# Mutating a nanobody against holo-[acyl-carrier-protein] synthase

The starting design was a 119-residue nanobody, modelled with its CDR loops and some framework against bacterial holo-[acyl-carrier-protein] synthase. All structures and binding effects here came from computational prediction rather than laboratory measurement.

Target sequence: MIIGLGIDIVDIARLEAIYSRFGRRFLEKIFTPRELSVLPDNALSHIAGRFAAKEAAVKALGTGFSRGIGPQDIETLRNENGDPQLHFLQQAALRAQSLGVARGHLSISHERSVAAAVVVLEA

Starting nanobody: EVQLVESGGGVVQPGGSLRLSCAASGSISSDSVMAWYRQAPGKQRELVALINSKGKTYSADSVKGRFTISRVNAKDTVYLQMNSLRPEDTALYYCYMQKIKDLYGVGYWGQGTLVTVSS

Here is the predicted structure of the unmutated complex.
Amino acid sequence: MIIGLGIDIVDIARLEAIYSRFGRRFLEKIFTPRELSVLPDNALSHIAGRFAAKEAAVKALGTGFSRGIGPQDIETLRNENGDPQLHFLQQAALRAQSLGVARGHLSISHERSVAAAVVVLEA
Amino acid sequence: EVQLVESGGGVVQPGGSLRLSCAASGSISSDSVMAWYRQAPGKQRELVALINSKGKTYSADSVKGRFTISRVNAKDTVYLQMNSLRPEDTALYYCYMQKIKDLYGVGYWGQGTLVTVSS
Repeated sequence: MIIGLGIDIVDIARLEAIYSRFGRRFLEKIFTPRELSVLPDNALSHIAGRFAAKEAAVKALGTGFSRGIGPQDIETLRNENGDPQLHFLQQAALRAQSLGVARGHLSISHERSVAAAVVVLEA
Repeated sequence: EVQLVESGGGVVQPGGSLRLSCAASGSISSDSVMAWYRQAPGKQRELVALINSKGKTYSADSVKGRFTISRVNAKDTVYLQMNSLRPEDTALYYCYMQKIKDLYGVGYWGQGTLVTVSS
């Protein structure tokens, strides 16, 4: 049974402007250690896609980035098949558990100027 | 559960070196990420360095070239070699381990070891 759905679209140029101002400290605030350890070099579209995934996930939780849930509470990594996988940490994990989330589905798409992500949460 | 115990902190003069160690009371999984964070009084905790299970590392710009993270899985230990220490490196240093379990990630924190850089 579907209990949550979220979509987000990120303007890559806007993200580039933020990154130009704050540098790698921006990435350290958004990404978990596991995400940082596998982040590809010079990949703004990849970074935009992962940020869109985090936004879509918290929309699917029904919270947004609120109630102690931040970007580092949503983790997006690829499995052995290269498919993006969703993991909840900290306050996001508590929220997902309270909703009875058993499975999370994530899809990320890129074009030249935007990245988009869709999250579906099932019981 | 995993418990992490940091050691190697102390007082050192500017330009000096220290080596921090973090020992796990349980086995460090081959799929874990190990990291060092620090928090100076009145400041937010910040990432210092990390190392993944494949040996890939990341270091904050403020410590790049001066600090080196390493891990020895056979000893269930991660290290932080700190060279060319500066007064701004004074902080409580925390070991962190992150593992994945199905849909949920699990993080473990140590209690911290104090590093003071002063003349």

Numbering runs sequentially along each chain, without an antibody scheme. The nanobody's CDR1 and CDR2 sat against the target's helical stretch around Pro33, Arg34 and Ser37, while framework Asp61 formed a salt bridge with target Arg24. CDR3 hydrogen-bonded to the backbone of target Phe88, on a strand, and reached a neighbouring helix. Every mutation below was made in the nanobody, on the best design so far, called the parent.

1. Basically, p.Tyr104Glu pushed predicted binding downward. In CDR3, Tyr104 had rested on target Phe88, Ala93 and Gln97 and hydrogen-bonded to the Val101 backbone. The variant could not be placed reliably, perhaps because a charged side chain suited this largely nonpolar patch poorly.

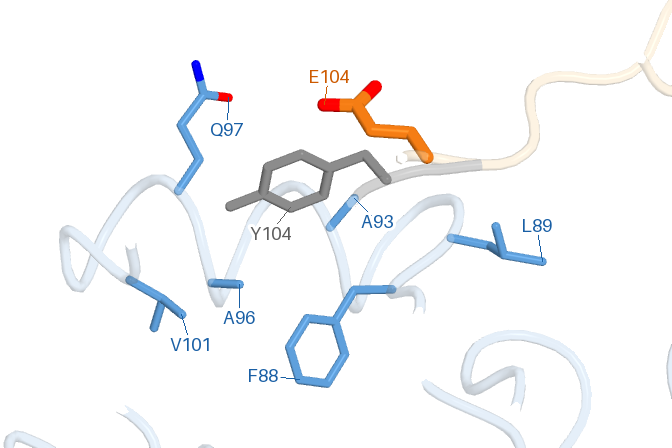
Close-up of p.Tyr104Glu near target Phe88, Ala93 and Gln97, with the old side chain gray, the new one orange and target residues blue. Only one of the repeated predictions is pictured each time, with dashes for its possible hydrogen bonds; only those that persist from model to model count as bonds in the text.

2. A note on p.Tyr58Arg with p.Leu103Trp: together they greatly weakened predicted affinity. CDR2's Tyr58 had hydrogen-bonded to target Arg24 and Glu28, and CDR3's Leu103 had touched target Phe88 and Val101. No dependable pose emerged, so charge repulsion at 58 and crowding at 103 both remained possible.

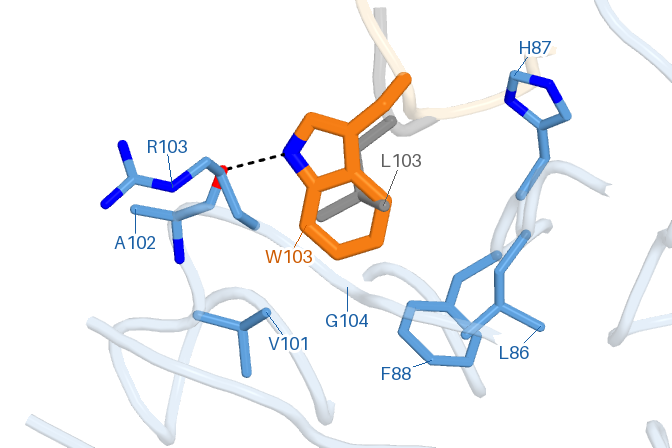
The p.Leu103Trp site with target Phe88 and Val101.

3. The model's output for p.Tyr104Ile was severely impaired binding, with no convincing placement. Greasiness alone was evidently not enough: branched isoleucine probably could not cover target Phe88 and Ala93 as a flat ring had.

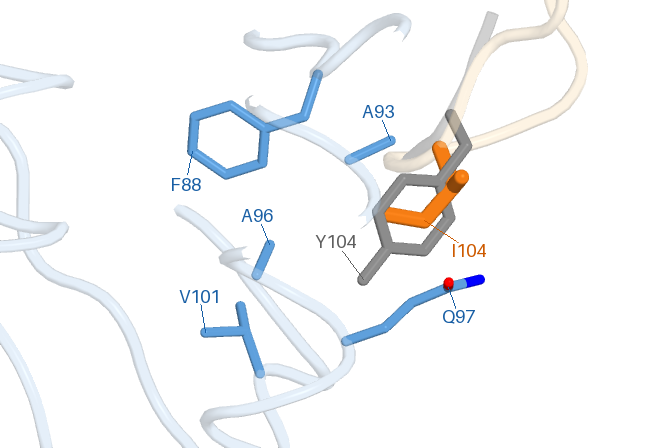
A view of p.Tyr104Ile beside target Phe88, Ala93 and Gln97.

4. As a result of p.Val33Tyr and p.Ile100Gly, much predicted affinity was lost. Val33 in CDR1 and Ile100 in CDR3 had both leaned on target Arg34. The new complex was too uncertain to separate added bulk at one site from lost packing at the other.

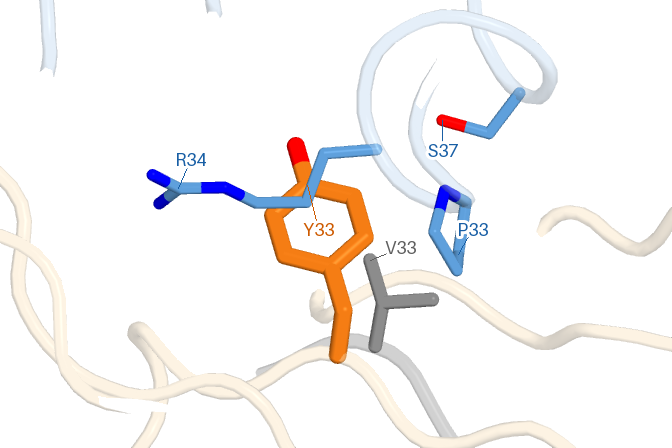
The p.Val33Tyr site with target Pro33, Arg34 and Ser37.

5. In the computational screen, p.Lys56Arg, p.Tyr104Phe and p.Gly107Glu together were predicted to strengthen binding. CDR2's Lys56 had simply touched target Ser37, whereas arginine also reached Val38 and hydrogen-bonded to the backbones of Ser37 and Leu39. Phe104 kept the ring's packing without the hydroxyl's bond. CDR3's Glu107 met target Leu89 and hydrogen-bonded to Gln90, where glycine had made no lasting contact. None could take sole credit, and all entered the parent.

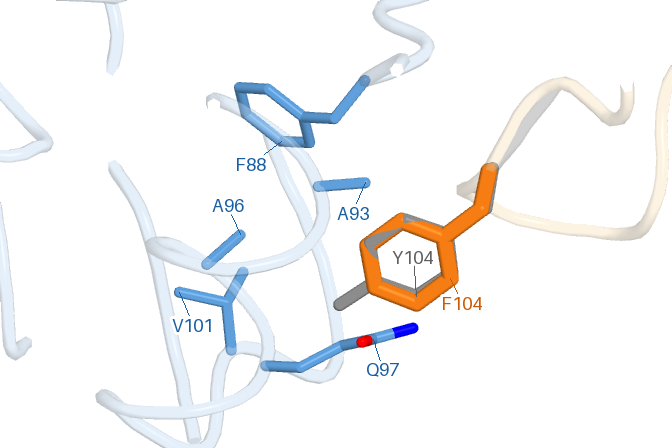
A view of p.Tyr104Phe among target Phe88, Ala93 and Val101.

6. Put simply, p.Tyr58Arg with p.Leu103Thr pushed predicted binding far downward. The pair removed a ring lying on target Arg24, Glu28 and Leu36 and shortened the side chain beside target Val101. Without a trustworthy pose, the damage could not be apportioned.

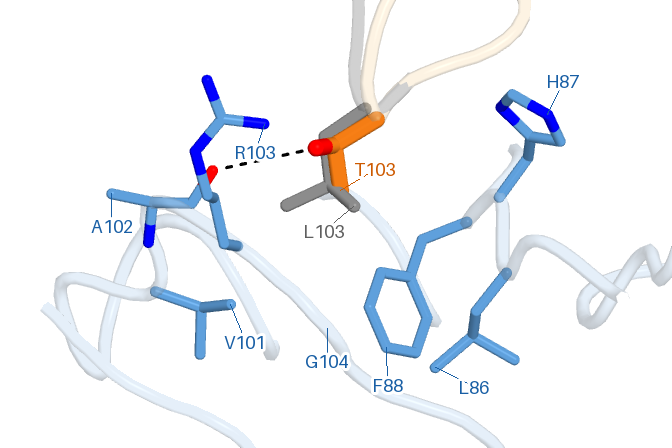
The p.Leu103Thr site with target Phe88 and Val101.

7. Of note, p.Arg56Asn weakened predicted affinity. Asparagine only grazed target Ser37, apparently too short to reach the backbone groups that arginine had bonded to.

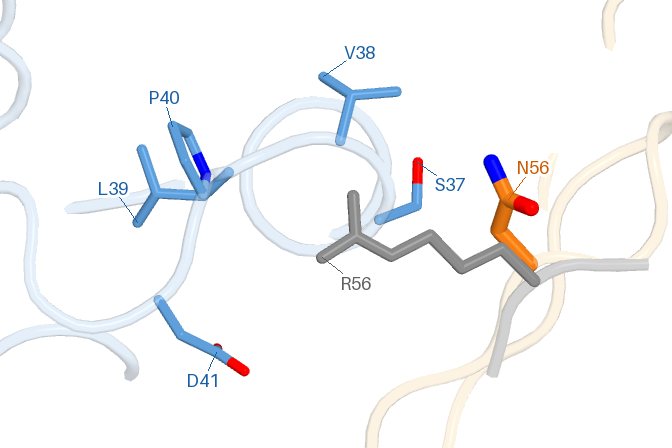
A view of p.Arg56Asn beside target Ser37, Val38 and Leu39.

8. For p.Gln98Lys, the model returned badly impaired binding. CDR3's Gln98 had hydrogen-bonded to target Glu75 and the Arg34 backbone. Lysine gave no reliable pose; repulsion from Arg34 may have outweighed any attraction to Glu75.

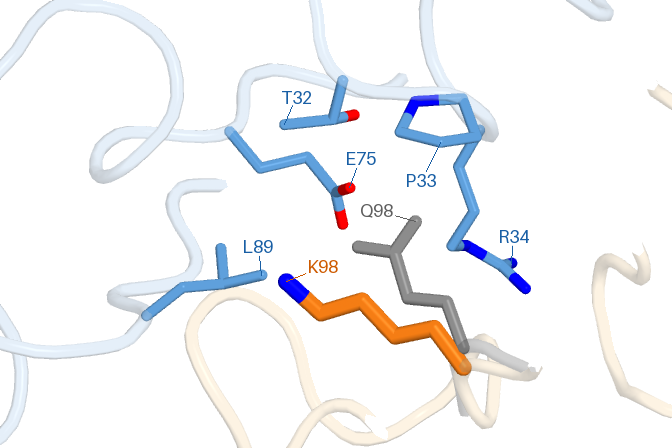
The p.Gln98Lys variant laid onto the earlier design's pose, near target Arg34 and Glu75.

9. With p.Ser32Gly, predicted affinity was gained, and this became the parent. Neither residue at this CDR1 position touched the target consistently, and neighbouring Asp31 lost a salt bridge to target Arg34. The contacts did not explain the gain.

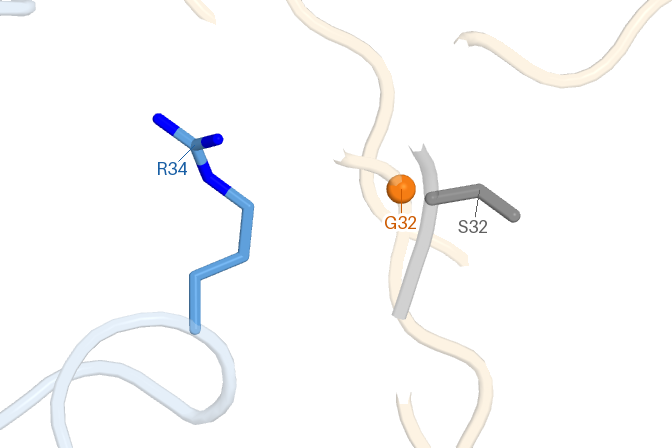
The p.Ser32Gly site with target Arg34.

10. In the screen, p.Gln98Glu with p.Ile100Asn was predicted to leave binding about unchanged. Glu98 stayed against target Arg34 but traded its hydrogen bond to target Glu75 for a like-charge encounter. Asn100 kept isoleucine's contacts with target Arg34 and His87 and bonded to Glu75, possibly compensating. Neither was kept.

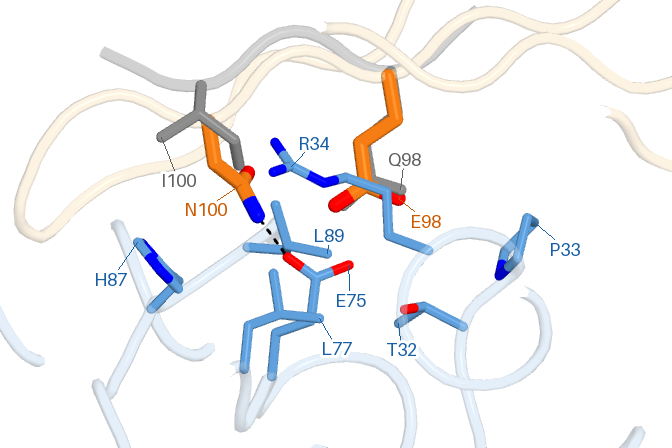
A view of p.Gln98Glu and p.Ile100Asn near target Arg34, Glu75 and His87.

11. In short, p.Val33Ser with p.Tyr96Asp drove predicted binding steeply downward. Val33 and CDR3's Tyr96 had both covered target Pro33. Their replacements engaged target Arg34 instead, by a hydrogen bond and a salt bridge, while nanobody Leu50 and Asn52 left target Ser37. The polar gains seemed a poor exchange for that packing.

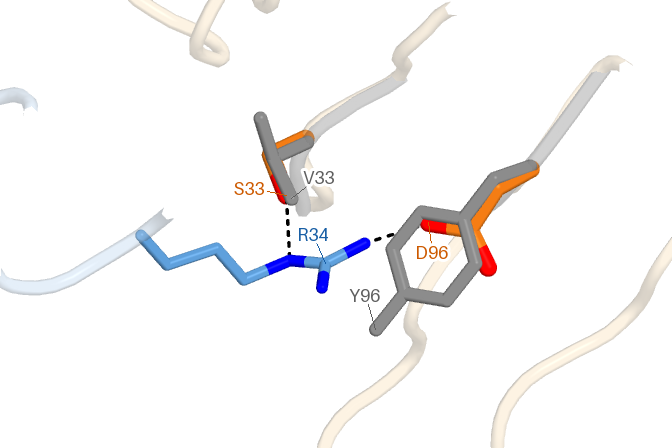
The p.Val33Ser and p.Tyr96Asp sites near target Arg34, with the old binder laid onto the new pose.

12. Next, p.Gly105Val improved predicted affinity and joined the parent. Valine preserved this CDR3 position's backbone bond with target Phe88 and added packing against His87 and Leu89. Valine suits strands, and its new contacts apparently outweighed those lost by nanobody Gln98 and Ile100.

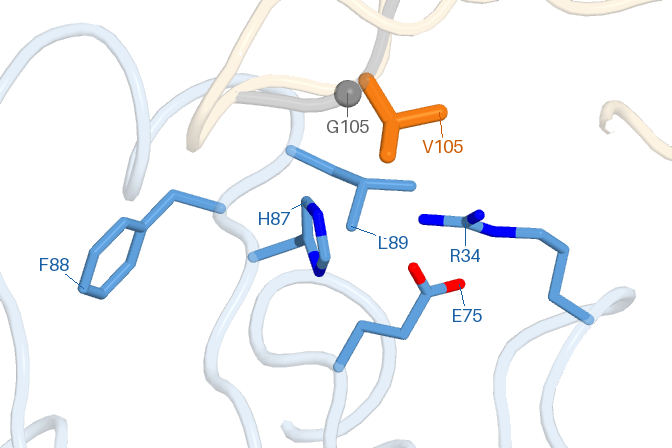
A view of p.Gly105Val beside target His87, Phe88 and Leu89.

13. The model's result for p.Leu103Gln was impaired binding. In this parent, Leu103 lay against target Val101, Ala102 and Arg103. Glutamine kept the backbone bond with target Phe88 but shifted its packing to that residue, suggesting a polar tip fitted leucine's niche poorly.

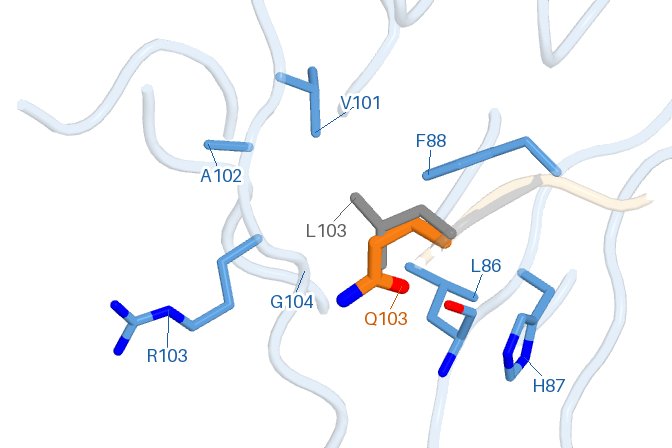
The p.Leu103Gln site with target Phe88, Val101, Ala102 and Arg103.

14. As a result of p.Leu103Trp alone, predicted affinity fell sharply. The backbone bond survived, but the ring settled on target Phe88 and Ala96, and nanobody Phe104 lost contact with target Phe88 and Ala93. Tryptophan seemed to crowd out its neighbour.

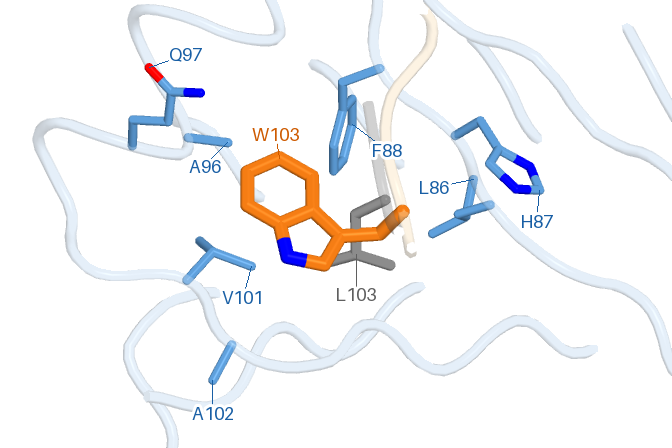
A view of p.Leu103Trp near target Phe88, Ala96 and Val101.

15. Screened alone, p.Gln98Glu was predicted to leave binding much the same, and was not kept. Gln98 now only brushed target Pro33 and Arg34. Glutamate formed a salt bridge with Arg34 but sat near target Glu75, so attraction and repulsion may have cancelled.

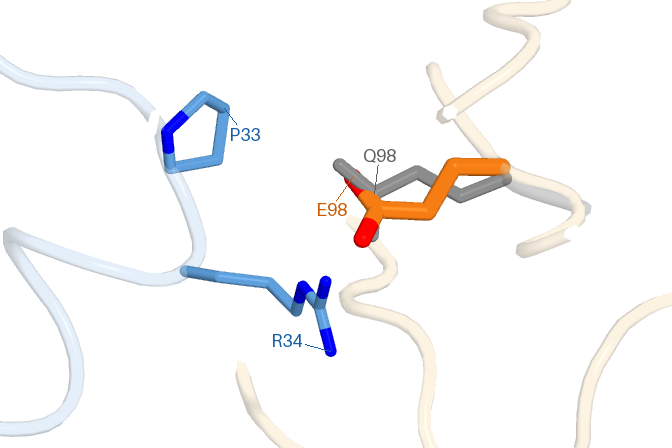
The p.Gln98Glu site with target Pro33 and Arg34.

16. Basically, p.Asn52Gln with p.Ile100Trp pushed predicted binding downward. CDR2's Asn52 had hydrogen-bonded to target Ser37, which glutamine abandoned. Trp100 left target Arg34 for a patch including Leu77, Arg78 and His87. The nanobody shifted and its Val33 came off target Pro33, a disruption the new contacts apparently could not repay.

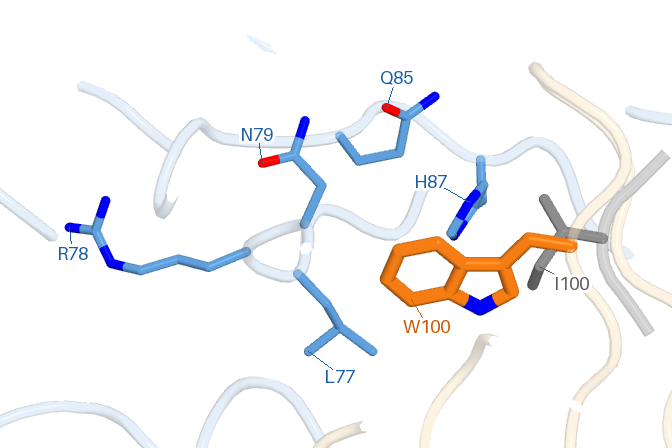
A view of p.Ile100Trp near target Leu77, Arg78 and His87, with the old binder laid onto the new pose.

17. A note on p.Leu103Thr alone: it greatly weakened predicted affinity. Threonine held the backbone bond with target Phe88 but seemed too short to reach target Val101, Ala102 and Arg103. Since both this and tryptophan hurt alone, the earlier pairs said little about p.Tyr58Arg.

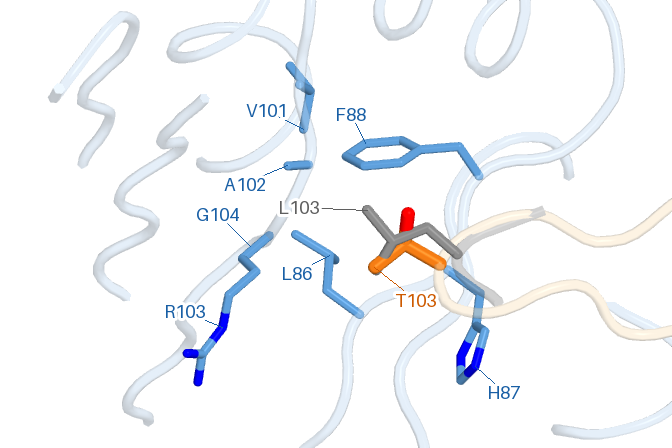
The p.Leu103Thr site with target Phe88, Val101 and Ala102.

18. The model's output for p.Gly32Ser with p.Leu50Thr was improved binding, and both were kept. The restored Ser32 just skimmed target Arg34. In CDR2, the smaller Thr50 held target Pro33 and Ser37 but released Leu36. Nanobody Asp31 and Gln98 gained backbone hydrogen bonds to target Arg34, and framework Tyr37 met target Pro33, though Asn52 lost its bond to target Ser37. The pair may have let this face settle more snugly.

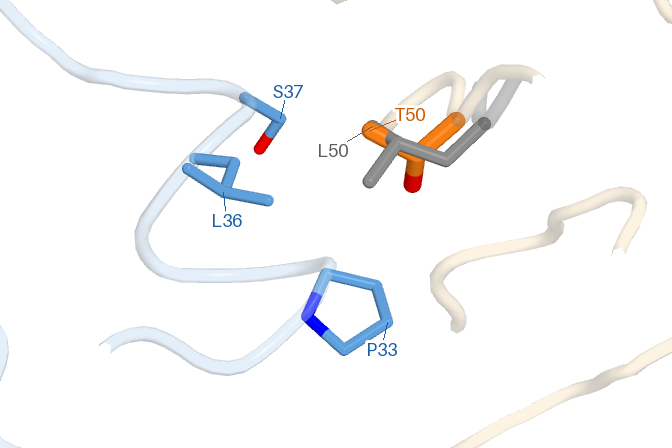
A view of p.Leu50Thr beside target Pro33, Leu36 and Ser37.

That last variant was the best overall, with a confidently modelled interface and far better predicted binding than the start. It carried p.Leu50Thr, p.Lys56Arg, p.Tyr104Phe, p.Gly105Val and p.Gly107Glu.

Final nanobody: EVQLVESGGGVVQPGGSLRLSCAASGSISSDSVMAWYRQAPGKQRELVATINSKGRTYSADSVKGRFTISRVNAKDTVYLQMNSLRPEDTALYYCYMQKIKDLFVVEYWGQGTLVTVSS

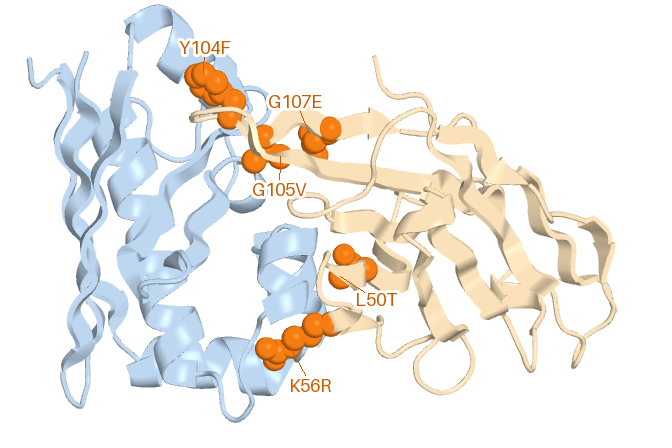
The whole final complex, with the target pale blue, the binder pale orange and side chains differing from the start as orange spheres.

The predictions favored a CDR3 bonded backbone-to-backbone with target Phe88 and lined with well-fitted nonpolar side chains: leucine at 103, an aromatic ring at 104 and valine at 105. Glu107 extended that contact to target Gln90, though it was never tested alone.

On the helical side, they favored a long hydrogen-bond donor at nanobody position 56 and continued cover of target Pro33 by Val33, Thr50 and Tyr96. Nanobody Tyr58 and Asp61 stayed against target Arg24. Position 98, between target Arg34 and Glu75, accepted glutamine or glutamate.

The predictions argued against lysine at 98, asparagine at 56, glutamate or isoleucine at 104, and bulkier, shorter or polar replacements at 103. Variants that swapped established packing for new contacts while leaving target Pro33 and Ser37 less well covered also fared poorly.